# Design review: a minibinder for a Sporocytophaga RNA-binding protein

The site on this RNA-binding protein from Sporocytophaga mixes two kinds of chemistry. A helix exposes a strip of leucine, isoleucine and tyrosine side chains, with lysines, arginines and aspartates along its borders and a polar loop nearby. A binder has to cover the nonpolar strip while leaving the neighboring charges with either a partner or access to water.

All structures and changes in binding described here come from computational prediction, and none has been measured in the lab.

Target sequence: MYKKPEKIKTPTSRNSDVASLKDCIDDLINVYKLRGRLSEAEITGNWEKIMGKTISSRTEEIYFKDKKLFIKINSAPLKNELSFSKNKIIEKINEAVKSDVVSEIIFL

Starting binder, 90 residues: SEMEKVIKKLRKFAEKFEEFRPLLRDMARIAEFLLKLKLSKEELEEIDKMLDELEEVVMVRVKKNEEVDKIMKKAFKVMKKYIKEQMEAQ

Computed backbone of the complex, before any changes:
Amino acid sequence: MYKKPEKIKTPTSRNSDVASLKDCIDDLINVYKLRGRLSEAEITGNWEKIMGKTISSRTEEIYFKDKKLFIKINSAPLKNELSFSKNKIIEKINEAVKSDVVSEIIFL
Amino acid sequence: SEMEKVIKKLRKFAEKFEEFRPLLRDMARIAEFLLKLKLSKEELEEIDKMLDELEEVVMVRVKKNEEVDKIMKKAFKVMKKYIKEQMEAQ
Repeated sequence: MYKKPEKIKTPTSRNSDVASLKDCIDDLINVYKLRGRLSEAEITGNWEKIMGKTISSRTEEIYFKDKKLFIKINSAPLKNELSFSKNKIIEKINEAVKSDVVSEIIFL
Repeated sequence: SEMEKVIKKLRKFAEKFEEFRPLLRDMARIAEFLLKLKLSKEELEEIDKMLDELEEVVMVRVKKNEEVDKIMKKAFKVMKKYIKEQMEAQ
């Protein structure tokens, strides 16, 4: 007479499934953080192409910190002019990389 | 349910939009895990925070496609609503 096997109690897979959920989310976060850093590098690496020679030749430093773009301009008249056009400059930069990478510009 | 509808739409749009296919499929997997797992209040709070961070980094990329932008916004809204409901049931 054949007897049905008893259900064998296995180690809980719930902790493995919860870890898989967290890993999936975390992996996706890290992929898109890397893409964000690549977009930032594209902006700084193509600064002359995006803003032109006049601005790029007077840009002493350009870098990202905490999603803010810091730009050191070595011409006080040009820095003042650009400071009045921050929103327009942000739109131009973000359009060039087709992403909302820059939310704020700080002129140094 | 709203979650099941969002999962189906995410997978449908993954077939349609090759550029966003890995993202849309992973979003669908996350939503499926949320439905499948009975999560504690602490686990739900942690996942909610992780979803906030995920939303911040991915939504920058999907804005260029209006259809993907809309379904992604909907997916985050529905998942966060689901998490809130699950926490309140405890």

The starting design lays its second and third helices along the target helix. Binder residues L23, I30, I47, M50 and L54 cover the strip from target L21 to Y32, while binder E43, E46 and E53 pair with target R14, K22 and K33. Each candidate is made from the current lead, the best design so far, and compared with it.

## L54K

Putting lysine at position 54, in the binder's third helix, is predicted to diminish binding sharply. The original leucine sits among target I25, L28 and I29, in the middle of the nonpolar strip. With lysine, the binder cannot be placed reliably, so there are no new contacts to interpret. A likely cause is the cost of burying a charge among hydrocarbon side chains. The starting design remains the current lead.

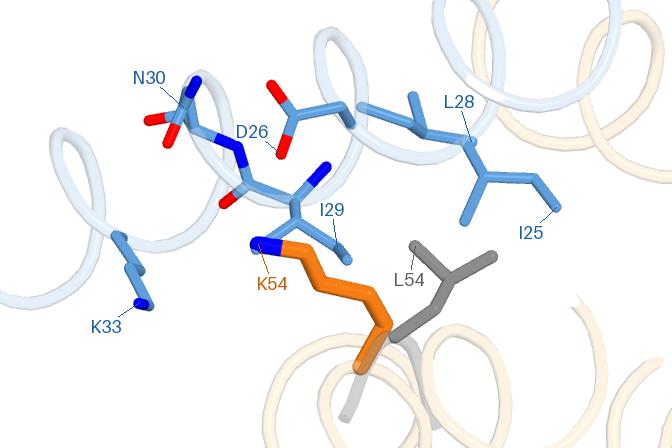
L54K is overlaid on the earlier design's pose near target I25, L28 and I29, with the old side chain in gray, the new one in orange and target residues in blue. Only one of the repeated predictions is pictured each time, with dashes for its possible hydrogen bonds; the text counts only contacts that most of the models share.

## I30L

The candidate with I30L, in the second helix, ranks worse. The isoleucine rests against target L21, C24 and I25, whereas the leucine version has no dependable bound arrangement. The two residues are equal in size and both nonpolar, which suggests that shape matters here: isoleucine branches nearer the backbone and may fill this space more closely. I30 stays.

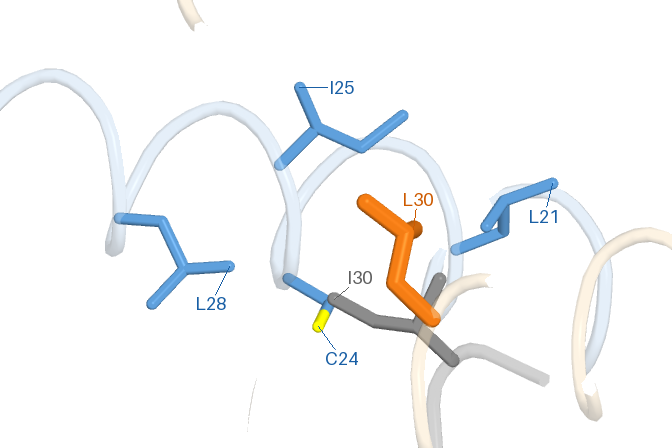
I30L is shown beside target L21, C24, I25 and L28.

## F33Y, I47V and K63R

Together, F33Y in the second helix and I47V and K63R in the third leave predicted binding about the same. Tyrosine meets target S20 and L21 just as phenylalanine does. The shorter valine only grazes target L21 and I25 and no longer reaches K22. Arginine stays against target D100 but lacks the lysine's salt bridge. These conservative mutations may each matter little, or their effects may cancel. None is kept.

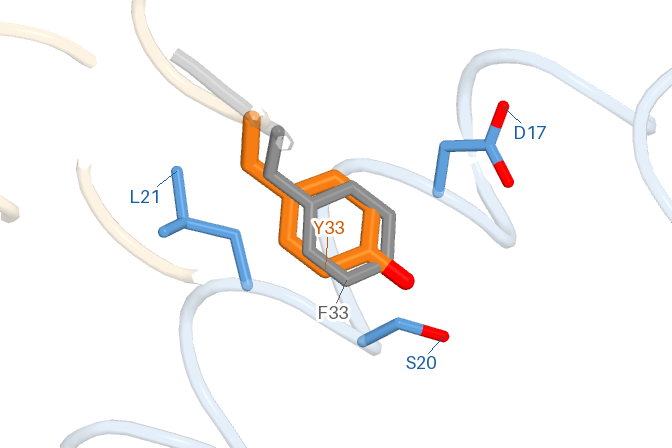
F33Y is shown with target D17, S20 and L21.

## R61E

Reversing the charge near the end of the third helix with R61E is predicted to improve binding. Arginine lies against target Y32 and R35, with hydrogen bonds to the R35 backbone and to S39. Glutamate keeps the Y32 contact and hydrogen bonds to target S99 instead. Removing a positive charge from beside target R35 plausibly outweighs the bonds given up. This candidate becomes the current lead.

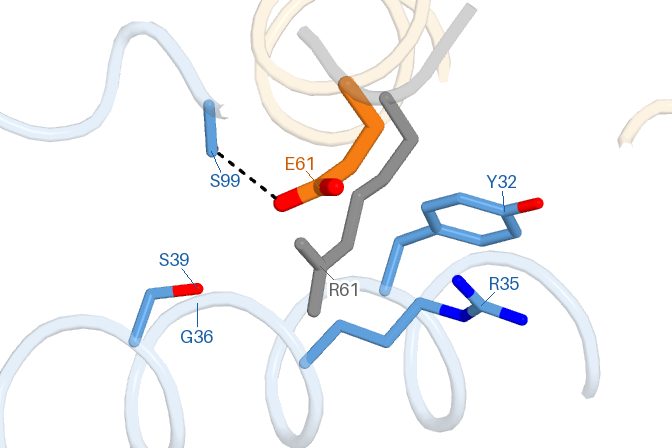
R61E is shown among target Y32, R35, S39 and S99.

## L54H

With L54H in the third helix, predicted binding is far weaker. Leucine's fit against target I25, L28 and I29 gives way to an uncertain placement of the whole binder. Histidine is usually neutral, so a full charge does not seem necessary to upset this position, and a flat, polar ring may be enough. The current lead keeps L54.

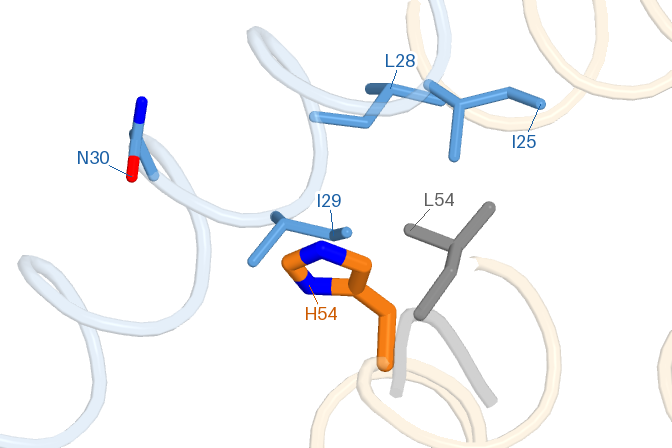
L54H is superimposed on the earlier design's pose beside target I25, L28 and I29.

## L23F

L23F, in the second helix, has a negative predicted effect. Both leucine and phenylalanine touch target L28 and Y32, so the contacts do not explain the drop. The larger, stiffer ring may simply fit that space less comfortably. The mutation is discarded.

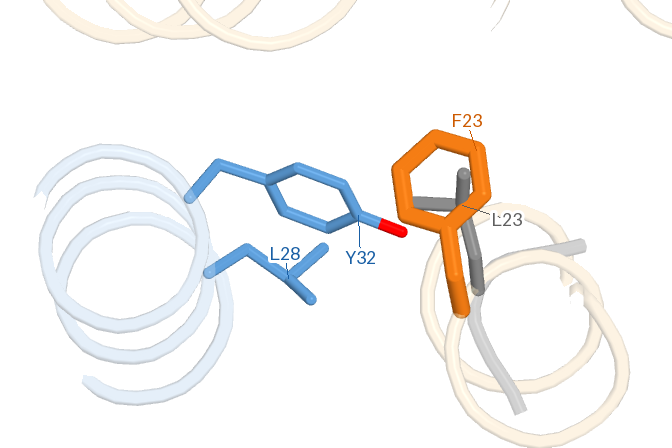
L23F is shown next to target L28 and Y32.

## D26T

The candidate carrying D26T in the second helix ranks about level with the current lead. The binder's aspartate lies against target C24 and L28, and threonine retains only L28. Elsewhere, binder K36 comes close to the like charge of target K9. The aspartate has no salt bridge to lose, which may be why a small neutral residue can stand in for it. D26T is not carried forward.

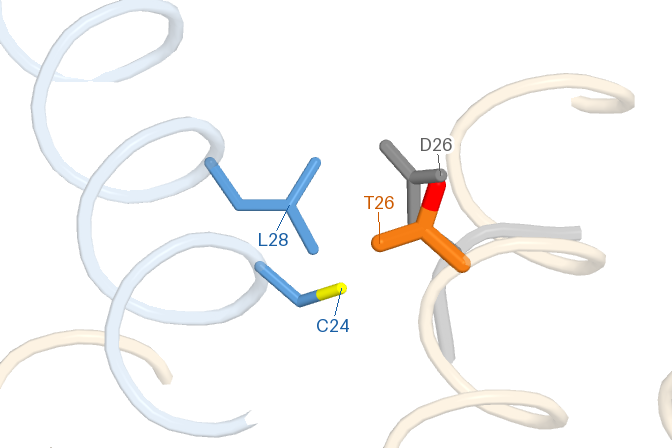
D26T is shown with target C24 and L28.

## V57Y and V60P

Combining V57Y and V60P, late in the third helix, is predicted to boost binding. Tyrosine at 57 keeps valine's contact with target Y32 and extends to K33. Proline at 60 preserves the contact and the backbone-to-backbone hydrogen bond with target D100, although it gives up V101. The ring may help by covering more surface, and proline may steady the backbone facing the target loop, but their contributions cannot be separated. Both enter the current lead.

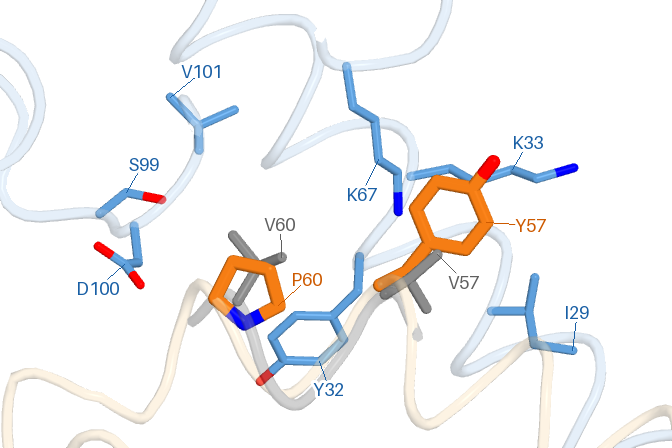
V57Y and V60P are shown with target Y32, K33, D100 and V101.

## K64H

K64H, in the loop after the third helix, ranks better. The lysine sits near target R35, where like charges repel. Histidine instead leans on target K98 and hydrogen bonds to its backbone. Relief of the repulsion and the new hold on the target loop could both contribute, and the gain comes despite the loss of a salt bridge that binder E61 makes with target R35 in the preceding lead. H64 is carried forward.

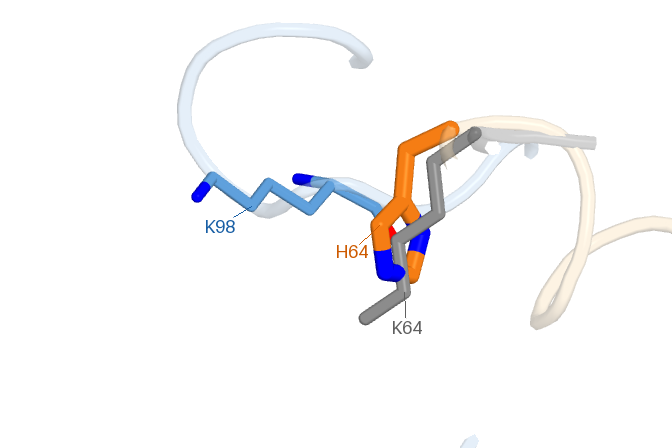
K64H is shown beside target K98.

## E46M and Y57F

The pairing of E46M and Y57F, both in the third helix, is predicted to impair binding. Methionine still lies along target K22 but cannot form glutamate's salt bridge, while phenylalanine keeps tyrosine's contacts with target Y32 and K33. Binder L39 also loses touch with target V18, as does binder I47 with target K22. The losses cluster toward position 46, making E46M the likelier cause, though neither mutation is tested alone. The current lead is unchanged.

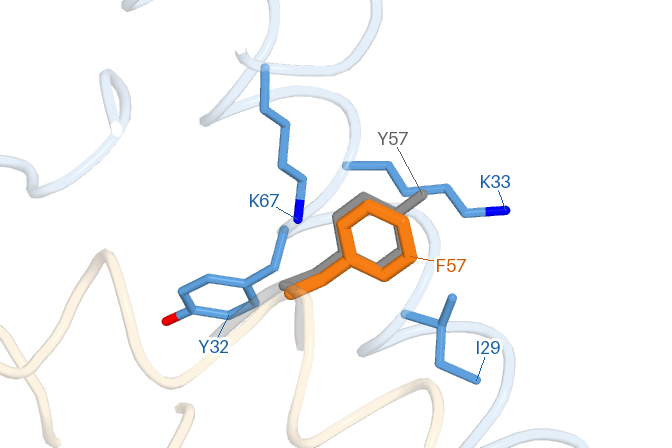
Y57F is shown with target I29, Y32, K33 and K67.

## E53Y and L54D

Predicted binding is much weaker with the neighboring third-helix mutations E53Y and L54D. In the current lead, binder E53 touches target I29 and pairs with K33, and binder L54 covers target I25, L28 and I29. The candidate yields no trustworthy complex. Aspartate on the nonpolar strip could account for this, in keeping with the lysine and histidine results, but removing the charge at 53 may add to the damage. Both mutations are dropped.

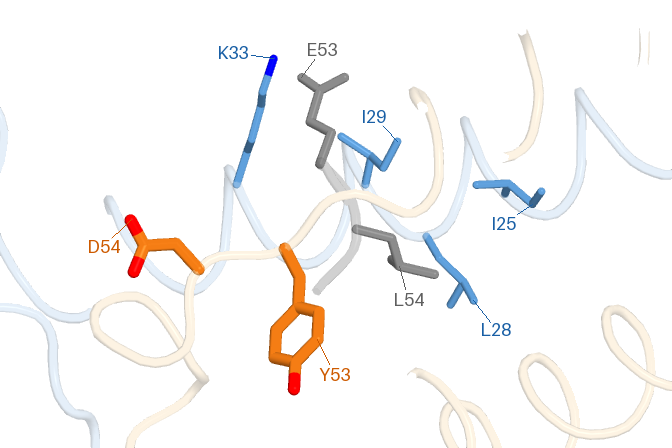
E53Y and L54D are overlaid on the earlier design's pose near target I25, L28, I29 and K33.

## E53K, P60W and E61R

A candidate with E53K, P60W and E61R along the third helix ranks far worse. The outgoing residues supply, respectively, a salt bridge to target K33, a backbone hydrogen bond with D100 and a hydrogen bond to S99. Where their replacements sit is unresolved. Turning both glutamates positive probably creates repulsion near target K33 and R35, and tryptophan may crowd the target loop, but the blame cannot be apportioned. None of these mutations is kept.

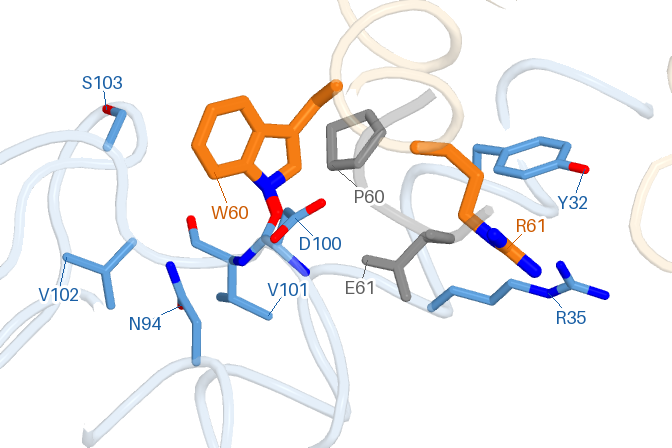
P60W and E61R are shown among target Y32, R35, N94, D100 and V101.

## I47L, Y57F and H64Y

With I47L and Y57F in the third helix and H64Y in the following loop, predicted binding is stronger. Leucine at 47 touches only target L21, where isoleucine also reaches K22 and I25. Phenylalanine at 57 holds on to target Y32 and K33. Tyrosine at 64 trades histidine's hydrogen bond for broader contact across target N94, E95, K98 and S99. Elsewhere, binder E19 and E61 gain salt bridges to target R35, and binder M50 loses contact with target D26.

The wider footprint of Y64 and the charge pairing around target R35 are plausible sources of the gain, although no mutation is isolated. Y57F has now appeared in both a losing and a winning combination, so its own effect remains unknown. All three mutations pass into the current lead.

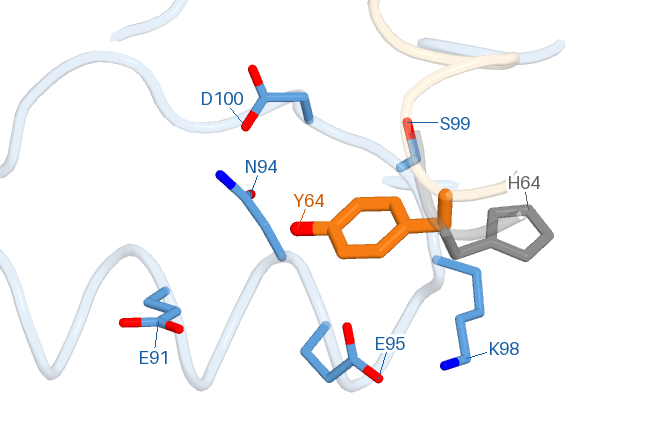
H64Y is shown with target N94, E95, K98 and S99.

## E46N and V58K

The predicted effect of E46N with V58K, both in the third helix, is strongly negative. Binder E46 ordinarily pairs with target K22, and binder V58 rests on target Y32. After mutation, the binder's position is too uncertain to assign contacts. Asparagine cannot supply the salt bridge, and lysine brings a charge to a nonpolar contact in a basic part of the target. Either or both could be responsible, and the current lead stands.

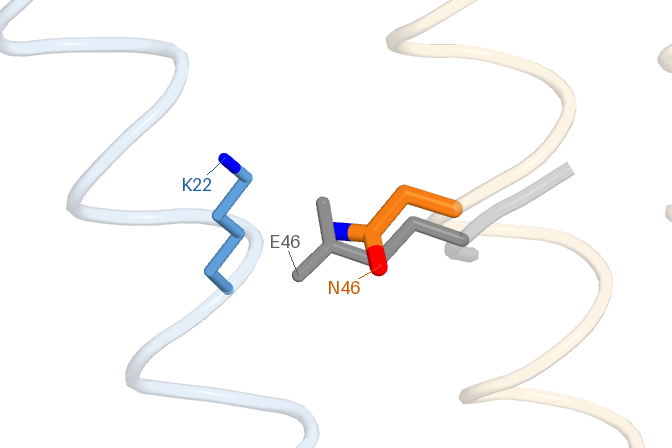
E46N is shown next to target K22.

## R29V

R29V, in the second helix, makes no appreciable difference to predicted binding. Arginine only brushes target C24, and valine has no consistent partner, as expected of a position at the margin of the interface. The salt bridge between binder E56 and target K67 also disappears without evident cost. The mutation is not adopted.

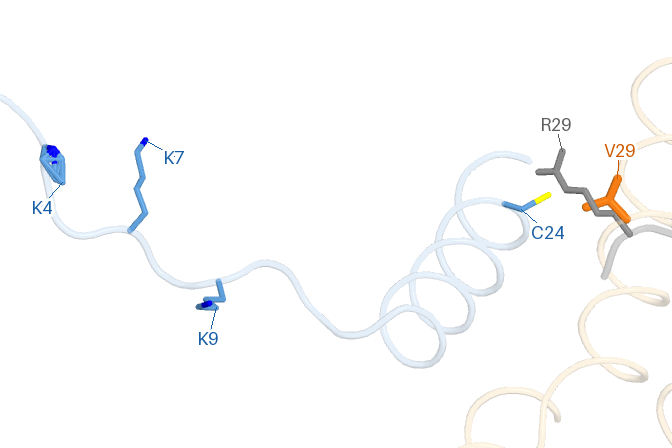
R29V is shown with target K4, K7, K9 and C24.

## L54Y

L54Y, in the third helix, is predicted to impair binding severely. In place of leucine's contacts with target I25, L28 and I29, there is no well-defined binding mode. Tyrosine offers ample nonpolar surface, but it is bulkier and ends in a hydroxyl. Taken with the other replacements here, this suggests a snug spot that tolerates added polarity, and perhaps bulk, poorly. Leucine stays.

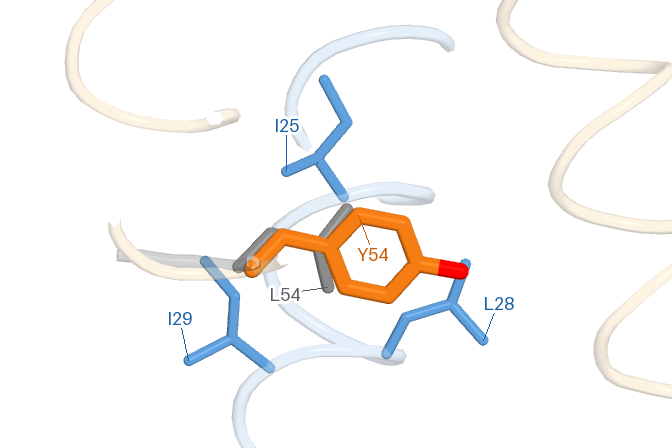
L54Y is placed on the earlier design's pose beside target I25, L28 and I29.

## L23Y

The candidate with L23Y in the second helix ranks much worse. Leucine contacts target L28 and Y32, whereas tyrosine leaves L28 to lie against Y32 and R35, forming a hydrogen bond with the latter. Binder L54 gains contact with target Y32, but binder E19 loses its salt bridge to target R35. Binder D26 and F33 also part from target C24 and D17, respectively.

The ring may be displacing the second helix, at a cost that the new hydrogen bond does not repay. Since phenylalanine also ranks worse, this position appears to suit leucine better than an aromatic residue. L23 is retained.

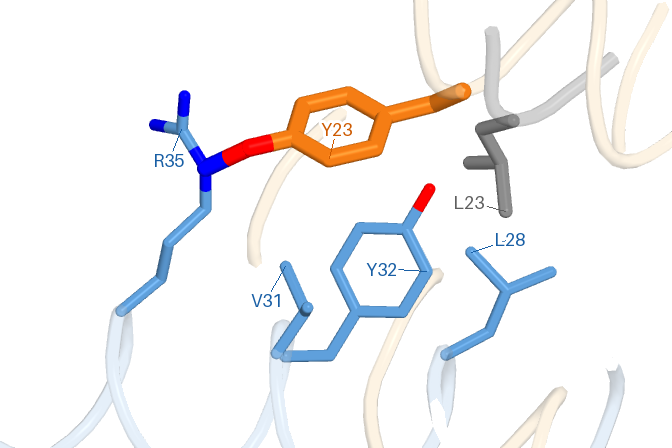
L23Y is shown with target L28, V31, Y32 and R35.

## D26G, M50R and Y64H

Taken together, D26G in the second helix, M50R in the third and Y64H in the loop are predicted to diminish binding. Glycine makes only faint contact with the aspartate's partners, target C24 and L28. Arginine forms a salt bridge with target D26 but gives up methionine's contacts with K22 and I25. Histidine merely skims target K98, leaving the rest of tyrosine's patch uncovered.

Binder F33 gains contact with target S20, and binder E56 gains a backbone hydrogen bond with target K67. However, the salt bridges from binder E19 to target R35 and from binder E46 to target K22 are lost. Reduced packing seems to outweigh the new bonds, and glycine may also loosen its helix, but no single cause is established. The candidate is set aside.

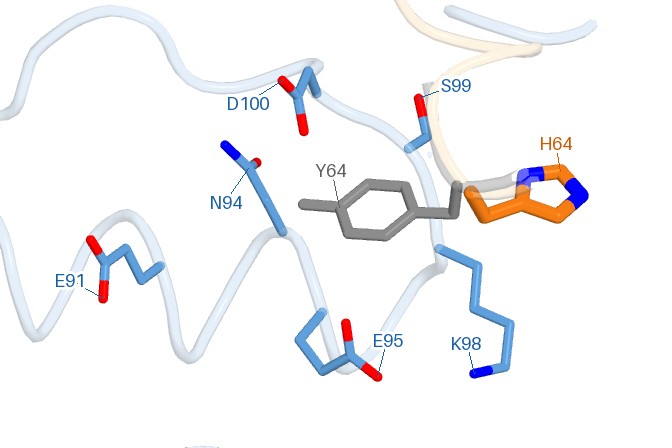
Y64H is shown among target N94, E95, K98 and S99.

## K36R

Predicted binding is essentially unchanged by K36R, at the end of the second helix. Lysine forms a salt bridge with target D17, while arginine finds no lasting contact. Binder E61 also loses its bridge to target R35. Exposed ion pairs compete with water and often contribute little, which may be the case for these. The current lead keeps K36.

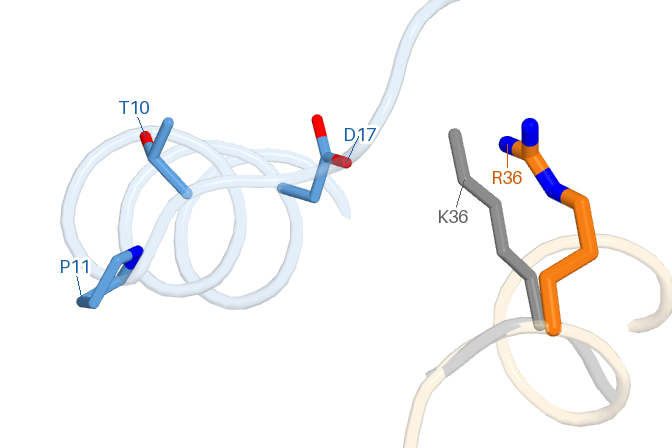
K36R is shown with target T10, P11 and D17.

## The final design: I47L, V57F, V60P, R61E and K64Y

The best design overall is the candidate that introduces I47L, Y57F and H64Y, with P60 and E61 inherited from earlier leads. It ranks far better than the starting design, and its interface is predicted with confidence.

Final sequence: SEMEKVIKKLRKFAEKFEEFRPLLRDMARIAEFLLKLKLSKEELEELDKMLDELEEFVMPEVKYNEEVDKIMKKAFKVMKKYIKEQMEAQ

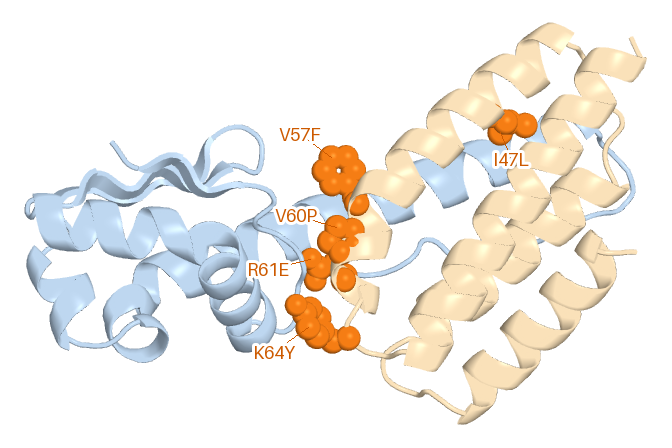
The whole final complex is shown with the target in pale blue, the binder in pale orange and the side chains that differ from the start as orange spheres.

## What this target wants from a binder

The predictions favor a closely fitted aliphatic core over the strip from target L21 to Y32. Binder L54 is the clearest case, since every candidate that replaces it ranks far worse. Leucine is also preferred to aromatic rings at binder position 23, and isoleucine to leucine at 30. Binder L47, M50 and V58 complete this face, though the evidence for them comes only from combined mutations.

Along the borders, the predictions favor acidic side chains facing the target's basic ones. Glutamate at binder position 61, near target R35, is supported by a single mutation, while binder E46 and E53, opposite target K22 and K33, have less direct support. The better-ranked designs also carry an aromatic ring at 57 against target Y32 and K33, proline at 60 beside target D100, and a neutral ring at 64 against target K98, with tyrosine covering the most surface.

Binder positions 26, 29 and 36 tolerate the single mutations tried there and offer some freedom. The changes to avoid, on this computed evidence, are polar or oversized residues in the core, added positive charge near target K33 and R35, and new hydrogen bonds or salt bridges made at the expense of nonpolar packing.